The target was the bacterial small ribosomal subunit protein bS6.

Target sequence: MKDFYYETMYILRADLTEEQVEQAIAKYQTLLTEAGAEVQDTQHRGKRRLAYLINKQREGIYVQINYTGDGSQIAPLERALRLSEEVLRFLTVKQEVRPPAPVAVEA

Starting nanobody, numbered sequentially rather than by an antibody scheme: QLQLVESGGGLVQAGGSLRLSCTASGSSYEIGWFRQGPGKEREFVAVIETTTGTTYYVDSVKGRFTISRDNAKNTLYLQMNSLKSEDTAVYYCAARLTIISEFSYWGKGTRVTVSS

Modelled complex:
């Protein structure tokens, strides 16, 4: 079973309080760990201007979460993000997580 | 290196219709249309998320313009109906590769002129 490296960026409504943002971050981290992923890092990337209006919002709060897993974690995460009223947008990017190749000892 | 080529611009009477096309040489996260009218700054018109097909429009074109994609041809369309003189502009196809990036891939533009 091979793990892959994933990065999910999600954008929260800018009108959330700091406490609400923290609760959302914890919610998605917990969802991933309960699905068997290993969360490597979560970055609050701050309030940023959107490239165009989304649901009349000019800004959003960007959160990046980096995690590893076998891929089974993506569907439930994205379903939760899609159903959440606080989430404006999200994007998951897959990368392979390769262990370093062992150094071969040749005889 | 994503390349975008627009076509379909022209002269059209107010109230008329026109369809713009944009052929893309590769994939992107979002692709859409911006426009620049005489003496104005470039403005957002419409985009489509390539994975979900979700569309977003500036309020001034809602109900009149429809953005769509033909995935087999990697071609983006903008159907513009009920055209008004204020829609006169150079229309640009634009794309971005990630949700956090600015739109950084642009076509050369196609001119649309709406006459009274």
């Amino acid at each position: 079973m091979k793990d892959f490296y994933y990065e999910t960026m999600y954008i929260l409504r800018a009108d959330l309080t700091e406490e609400q943002v923290e609760q959302a971050i914890a919610k998605y981290q917990t969802l991933l760990t309960e699905a068997g992923a290993e969360v490597q890092d979560t970055q609050h990337r701050g309030k940023r201007r959107l490239a165009y209006l989304i649901n009349k919002q000019r800004e959003g709060i960007y959160v990046q979460i980096n995690y590893t897993g076998d891929g089974s974690q993506i569907a439930p995460l994205e379903r939760a993000l899609r159903l959440s009223e606080e989430v404006l947008r999200f994007l998951t990017v897959k990368q392979e997580v390769r262990p370093p190749a062992p150094v071969a000892v040749e005889a | 290196q994503l390349q975008l080529v627009e076509s379909g611009g022209g002269l059209v009477q107010a109230g008329g219709s026109l369809r713009l096309s944009c052929t893309a040489s590769g994939s992107s996260y979002e692709i859409g249309w911006f426009r620049q009218g005489p003496g104005k700054e470039r403005e957002f018109v419409a985009v489509i998320e390539t994975t979900t097909g979700t569309t977003y429009y500036v309020d001034s074109v809602k109900g009149r313009f429809t953005i769509s994609r033909d995935n087999a041809k990697n071609t983006l369309y903008l159907q513009m109906n009920s055209l008004k003189s204020e829609d006169t502009a150079v229309y640009y196809c634009a794309a971005r590769l990630t949700i956090i990036s600015e739109f950084s891939y642009w076509g050369k533009g196609t001119r649309v002129t709406v006459s009274s």

Nothing was measured in a laboratory: every structure was computed, and every effect was judged from the predicted interface.

The first step changed the binder's Tyr56 to Gln and Ile99 to Phe, and was expected to reduce affinity greatly. Tyr56 had rested against target Tyr52 and Arg89, while Ile99 had covered a largely hydrophobic patch on the target's strands: Met9, Ile11, Arg89, Phe90 and Leu91. The variant could not be placed reliably, so the starting design remained the reference, the best design so far.

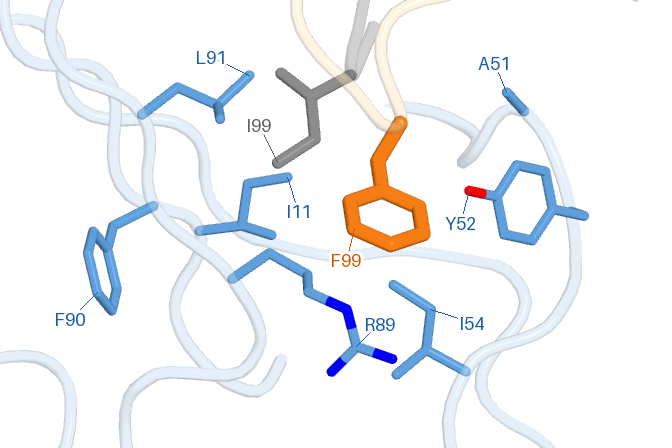
Binder Ile99 to Phe near target Ile11, Arg89, Phe90 and Leu91, with the old side chain gray, the new one orange and target residues blue. Here and below, any dashes link polar atoms that lie close in one sampled model; the description keeps to bonds found in a majority of the models.

The second step paired Thr54 to Arg with Ile99 to Phe, and was expected to enhance affinity. Binder Thr54 had lacked a steady partner, whereas Arg54 lay against target Phe90 and hydrogen-bonded to its backbone. The larger Phe99 kept the isoleucine's contacts and also reached target Tyr62, plausibly filling the patch better. Binder Arg96 gained contact with target Ala51, while target Arg89 lost a hydrogen bond from binder Tyr29 and salt bridges with binder Glu30 and Glu49. Neither replacement could be credited alone, and both entered the reference.

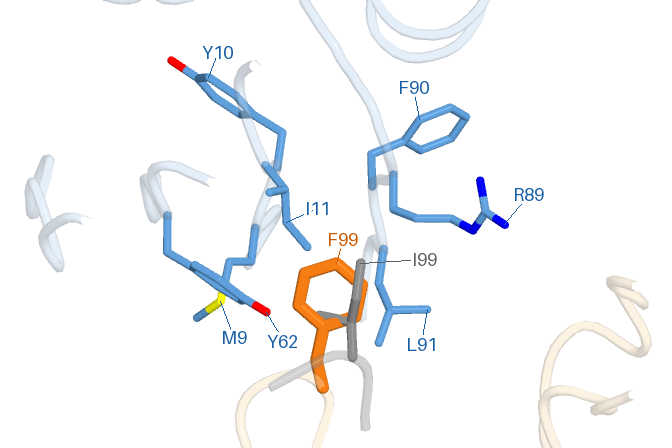
Binder Ile99 to Phe among target Met9, Ile11, Tyr62, Phe90 and Leu91.

Val47 to Leu with Phe99 to Trp was expected to reduce affinity sharply. Binder Val47 had touched Tyr52, in a target loop, and Phe99 had occupied the strand patch. Both side chains grew, so crowding was a possible cause, but no dependable binding mode emerged to show it.

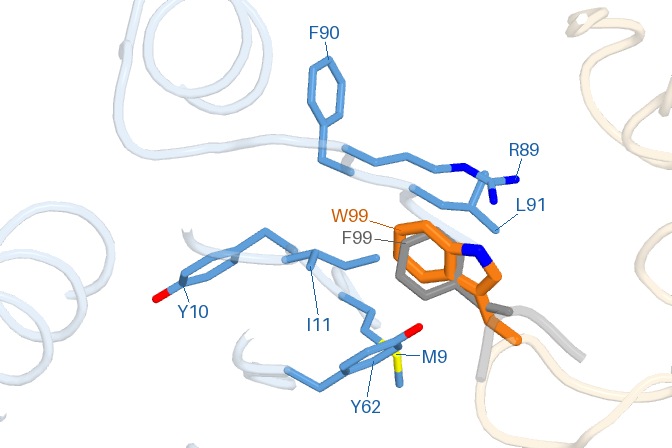
Binder Phe99 to Trp beside target Met9, Ile11, Tyr62 and Leu91.

Next came Glu30 to Leu and Phe99 to Met, with a large expected reduction in affinity. The complex became uncertain. Leucine could not have kept binder Glu30's hydrogen bond to target Tyr52, and methionine put a flexible chain where a flat ring had covered the patch. Either might have mattered.

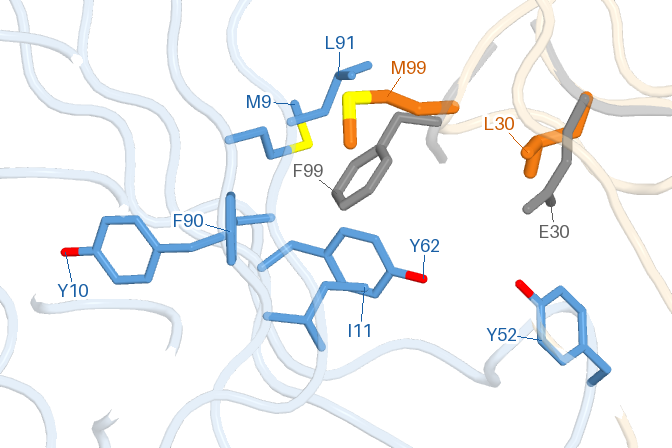
Binder Phe99 to Met and Glu30 to Leu, overlaid on the earlier pose, with target Met9, Tyr52, Tyr62 and Leu91.

Changing Arg54 to Glu and Tyr56 to Gln was expected to reduce affinity severely. In the reference, these binder residues had met target Phe90 and Arg89, respectively. The pair reversed a charge and removed a ring, and the variant had no trustworthy placement from which to separate those effects.

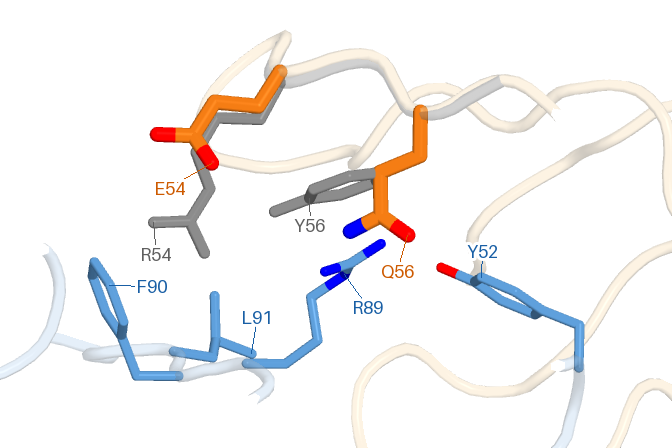
Binder Arg54 to Glu and Tyr56 to Gln, overlaid on the earlier pose, near target Tyr52, Arg89 and Phe90.

Thr52 to Ile together with Phe99 to Tyr was expected to reduce affinity greatly. Binder Thr52 had made no consistent contact, while tyrosine at 99 brought a hydroxyl toward the target's mostly nonpolar patch. Burying that group may have been costly, although the binding mode was too uncertain to tell.

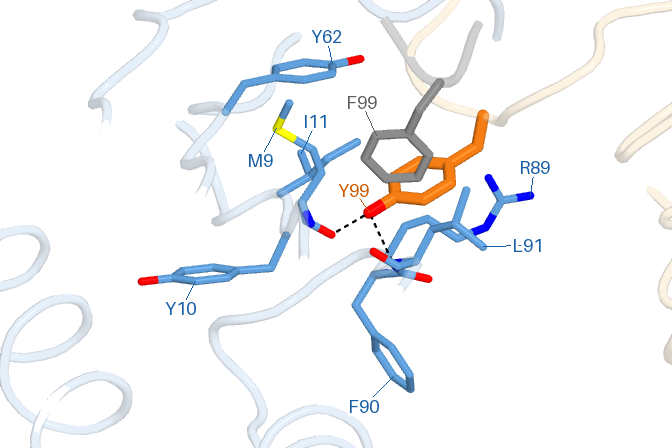
Binder Phe99 to Tyr facing target Met9, Ile11, Tyr62 and Leu91.

The seventh step, Thr98 to Ser alone, was expected to enhance affinity. Neither side chain touched the target steadily, so contacts did not explain the gain. Losing a methyl group may have eased the shape of the binder loop that carried Phe99. Ser98 joined the reference.

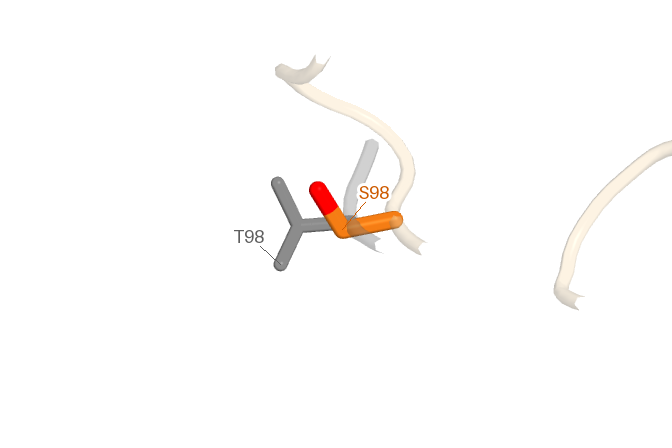
Binder Thr98 to Ser, with no target residue near enough to draw.

A steep reduction in affinity was expected from Val47 to Ile combined with Glu102 to Tyr. Binder Val47 had sat against target Tyr52, and Glu102 had only grazed target Arg49, Leu50 and Ala51. Both replacements added bulk, but without a credible complex the cause stayed open.

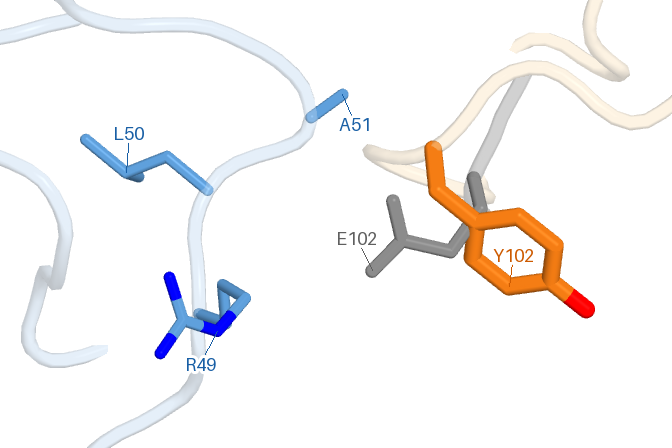
Binder Glu102 to Tyr, overlaid on the earlier pose, beside target Arg49, Leu50 and Ala51.

Tyr29 to Trp and Tyr56 to Phe, made together, were expected to reduce affinity strongly. Binder position 29 still met target Leu91, and position 56 still met target Arg89. Both tyrosine hydroxyls were gone, but the unchanged contacts offered no explanation.

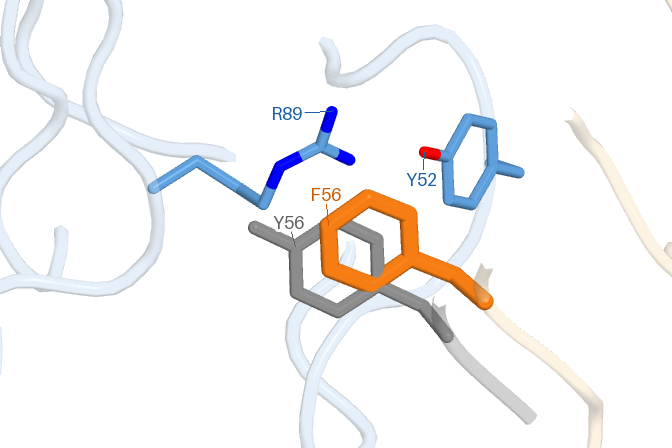
Binder Tyr56 to Phe near target Tyr52 and Arg89.

On its own, Tyr56 to Arg was expected to reduce affinity greatly. The new side chain lay against target Tyr52 instead of Arg89, and binder Phe34 lost a contact with that tyrosine. Repulsion between the two arginines may have made this a poor place for a positive charge.

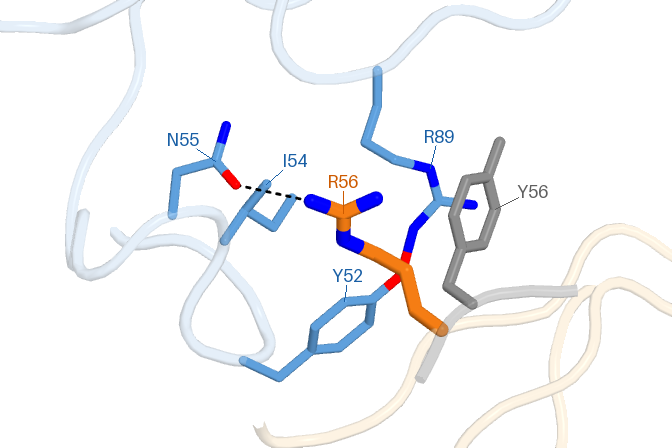
Binder Tyr56 to Arg with target Tyr52, Ile54, Asn55 and Arg89.

The eleventh step combined Tyr29 to Trp with Glu102 to Pro, for a large expected reduction in affinity. Binder Trp29 stayed on target Leu91, but Pro102 gave up the glutamate's glancing contacts. Binder Phe34 and Arg96 also parted from target Tyr52 and Ala51, respectively. Proline may have distorted the binder loop, although tryptophan at 29 had now appeared in two poor variants.

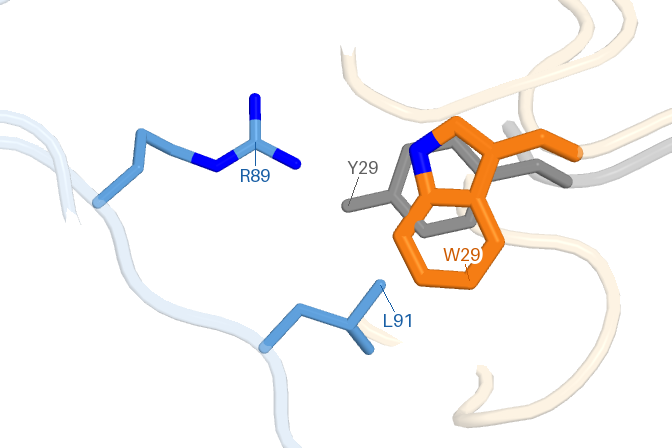
Binder Tyr29 to Trp beside target Arg89 and Leu91.

The single replacement Glu30 to Asp was expected to reduce affinity sharply. Binder Glu30 had both leaned on target Tyr52 and hydrogen-bonded to it, and the variant could no longer be positioned with confidence. Aspartate kept the charge but was one methylene shorter, which suggested that reach mattered.

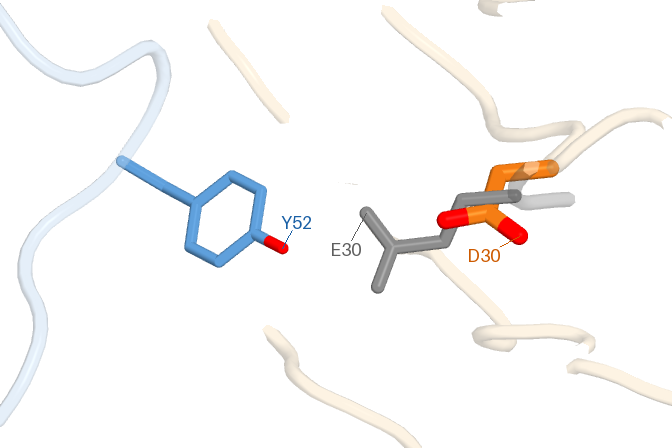
Binder Glu30 to Asp next to target Tyr52.

Ser28 to Ala with Tyr56 to Gln was expected to enhance affinity. Binder position 28 had no steady contact before or after. Where Tyr56 had simply rested on target Arg89, Gln56 hydrogen-bonded to it and to the backbone of target Leu53, and also touched target Tyr52. An amide, able both to donate and to accept hydrogen bonds, seemed suited to bridging strand and loop.

Meanwhile, binder Phe34 left target Tyr52, and binder Arg54 lost its hydrogen bond to target Phe90 and sat near the like-charged Arg89. Both replacements entered the reference, their shares unresolved. Gln56 had featured in two earlier losses, so its value probably depended on the surrounding sequence.

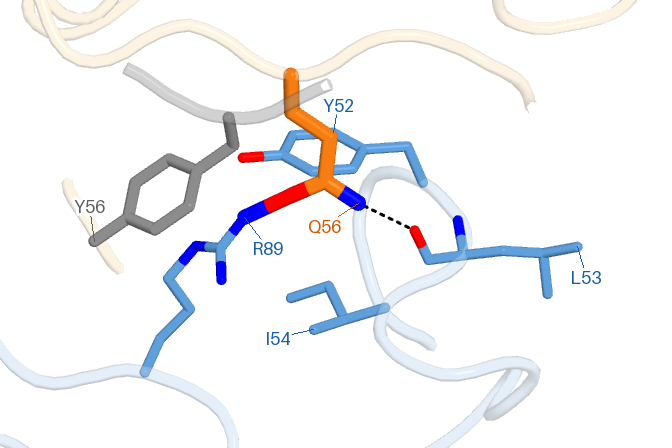
Binder Tyr56 to Gln among target Tyr52, Leu53, Ile54 and Arg89.

Phe99 to Asn plus Ile100 to Trp was expected to reduce affinity severely. Binder Ile100 had extended Phe99's footprint, touching target Met9, Arg45, Arg48 and Tyr62. No reliable complex remained, perhaps because a small polar amide could not cover the hydrophobic patch, though the added bulk at 100 may have contributed.

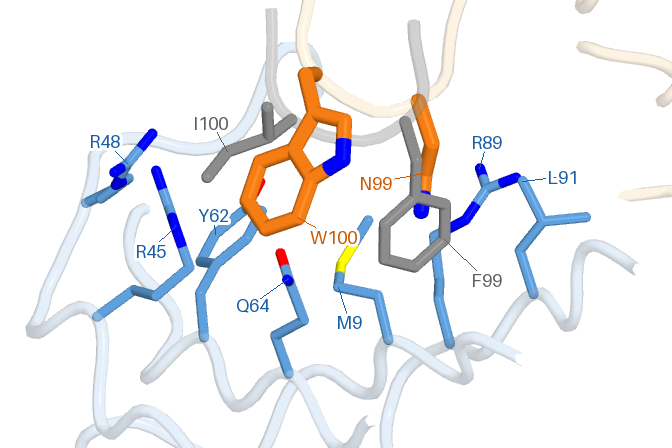
Binder Phe99 to Asn and Ile100 to Trp near target Met9, Arg48, Tyr62 and Leu91.

Arg54 to Gly, tried alone, was expected to reduce affinity greatly. It removed a positive charge from beside target Arg89, which regained its hydrogen bond with binder Tyr29 and its salt bridges with binder Glu30 and Glu49, but lost its bond to binder Gln56. More salt bridges thus did not mean a better design. Arg54 may have supported Gln56's arrangement, since Gln56 variants with Thr, Glu or Gly at 54 all fared badly.

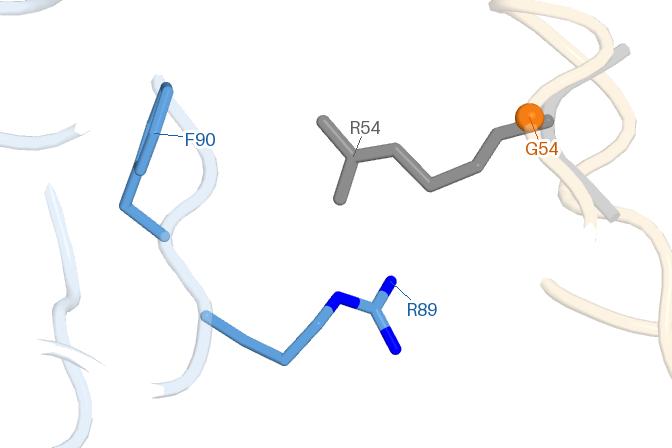
Binder Arg54 to Gly beside target Arg89 and Phe90.

For Val47 to Gln with Ser101 to Arg, a large reduction in affinity was expected. The first put a polar group where valine had met target Tyr52, and the second put a long, charged chain where serine had just brushed target Ala51. The binder's placement became uncertain, and either could have been responsible.

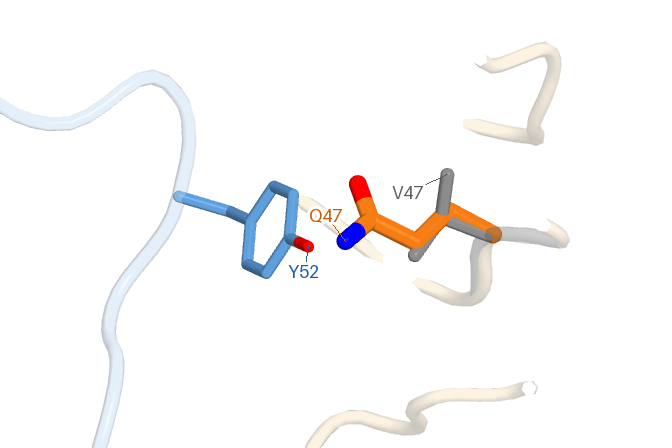
Binder Val47 to Gln, overlaid on the earlier pose, with target Tyr52.

Glu30 to Met was expected to reduce affinity steeply, and it left no convincing binding mode. Methionine offered length but lacked the carboxylate that had hydrogen-bonded to target Tyr52. Taken with the aspartate and leucine variants, this implied that binder position 30 needed both reach and a good hydrogen-bond acceptor.

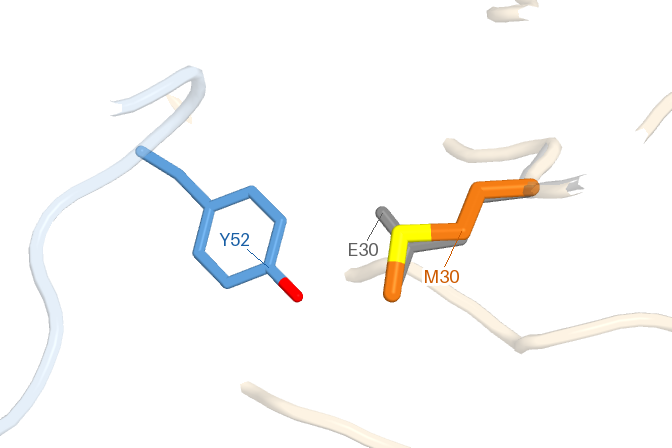
Binder Glu30 to Met, overlaid on the earlier pose, next to target Tyr52.

Ile100 to Trp by itself was expected to reduce affinity. Binder Trp100 still touched target Met9, Arg45 and Tyr62, added Gln64, and traded packing against Arg48 for a backbone hydrogen bond. Binder Phe99 also reached target Tyr10. The wider contacts did not explain the loss, though the big ring may have fitted less comfortably.

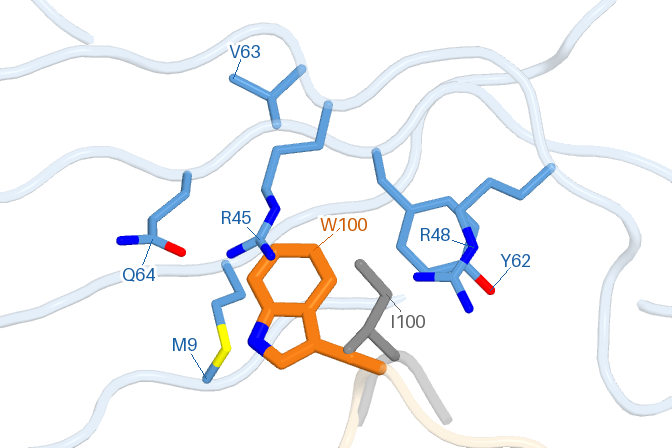
Binder Ile100 to Trp among target Met9, Arg45, Arg48, Tyr62 and Gln64.

The best design overall was the reference from the thirteenth step. It carried Ser28 to Ala, Thr54 to Arg, Tyr56 to Gln, Thr98 to Ser and Ile99 to Phe, which together gave a confidently predicted interface and were expected to enhance affinity greatly over the start.

Final sequence: QLQLVESGGGLVQAGGSLRLSCTASGSAYEIGWFRQGPGKEREFVAVIETTTGRTQYVDSVKGRFTISRDNAKNTLYLQMNSLKSEDTAVYYCAARLSFISEFSYWGKGTRVTVSS

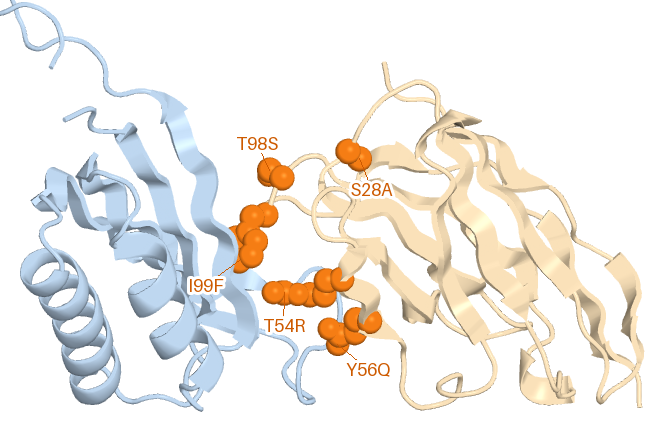
The whole final complex, with the target pale blue, the binder pale orange and side chains differing from the start as orange spheres.

The predictions favored a binder that engaged two parts of bS6. On the strands around target Met9, Ile11, Tyr62 and Leu91, they favored hydrophobic side chains of the size of Phe99 and Ile100, with a small Ser98 alongside and Tyr29 at the edge. Around the target loop holding Ala51 and Tyr52, the best design used packing from Phe44, Val47, Arg96 and Phe103 and a hydrogen bond from Glu30, while binder Asp59 formed a salt bridge with target Lys56. Between the two regions, the predictions favored the neutral amide of Gln56, accompanied by Arg54.

They disfavored a shorter or nonpolar side chain at binder position 30, glycine at 54, arginine at 56 and tryptophan at 100. Replacing Tyr29, Val47, Phe99 or Glu102 also went poorly each time, although that evidence came only from paired replacements.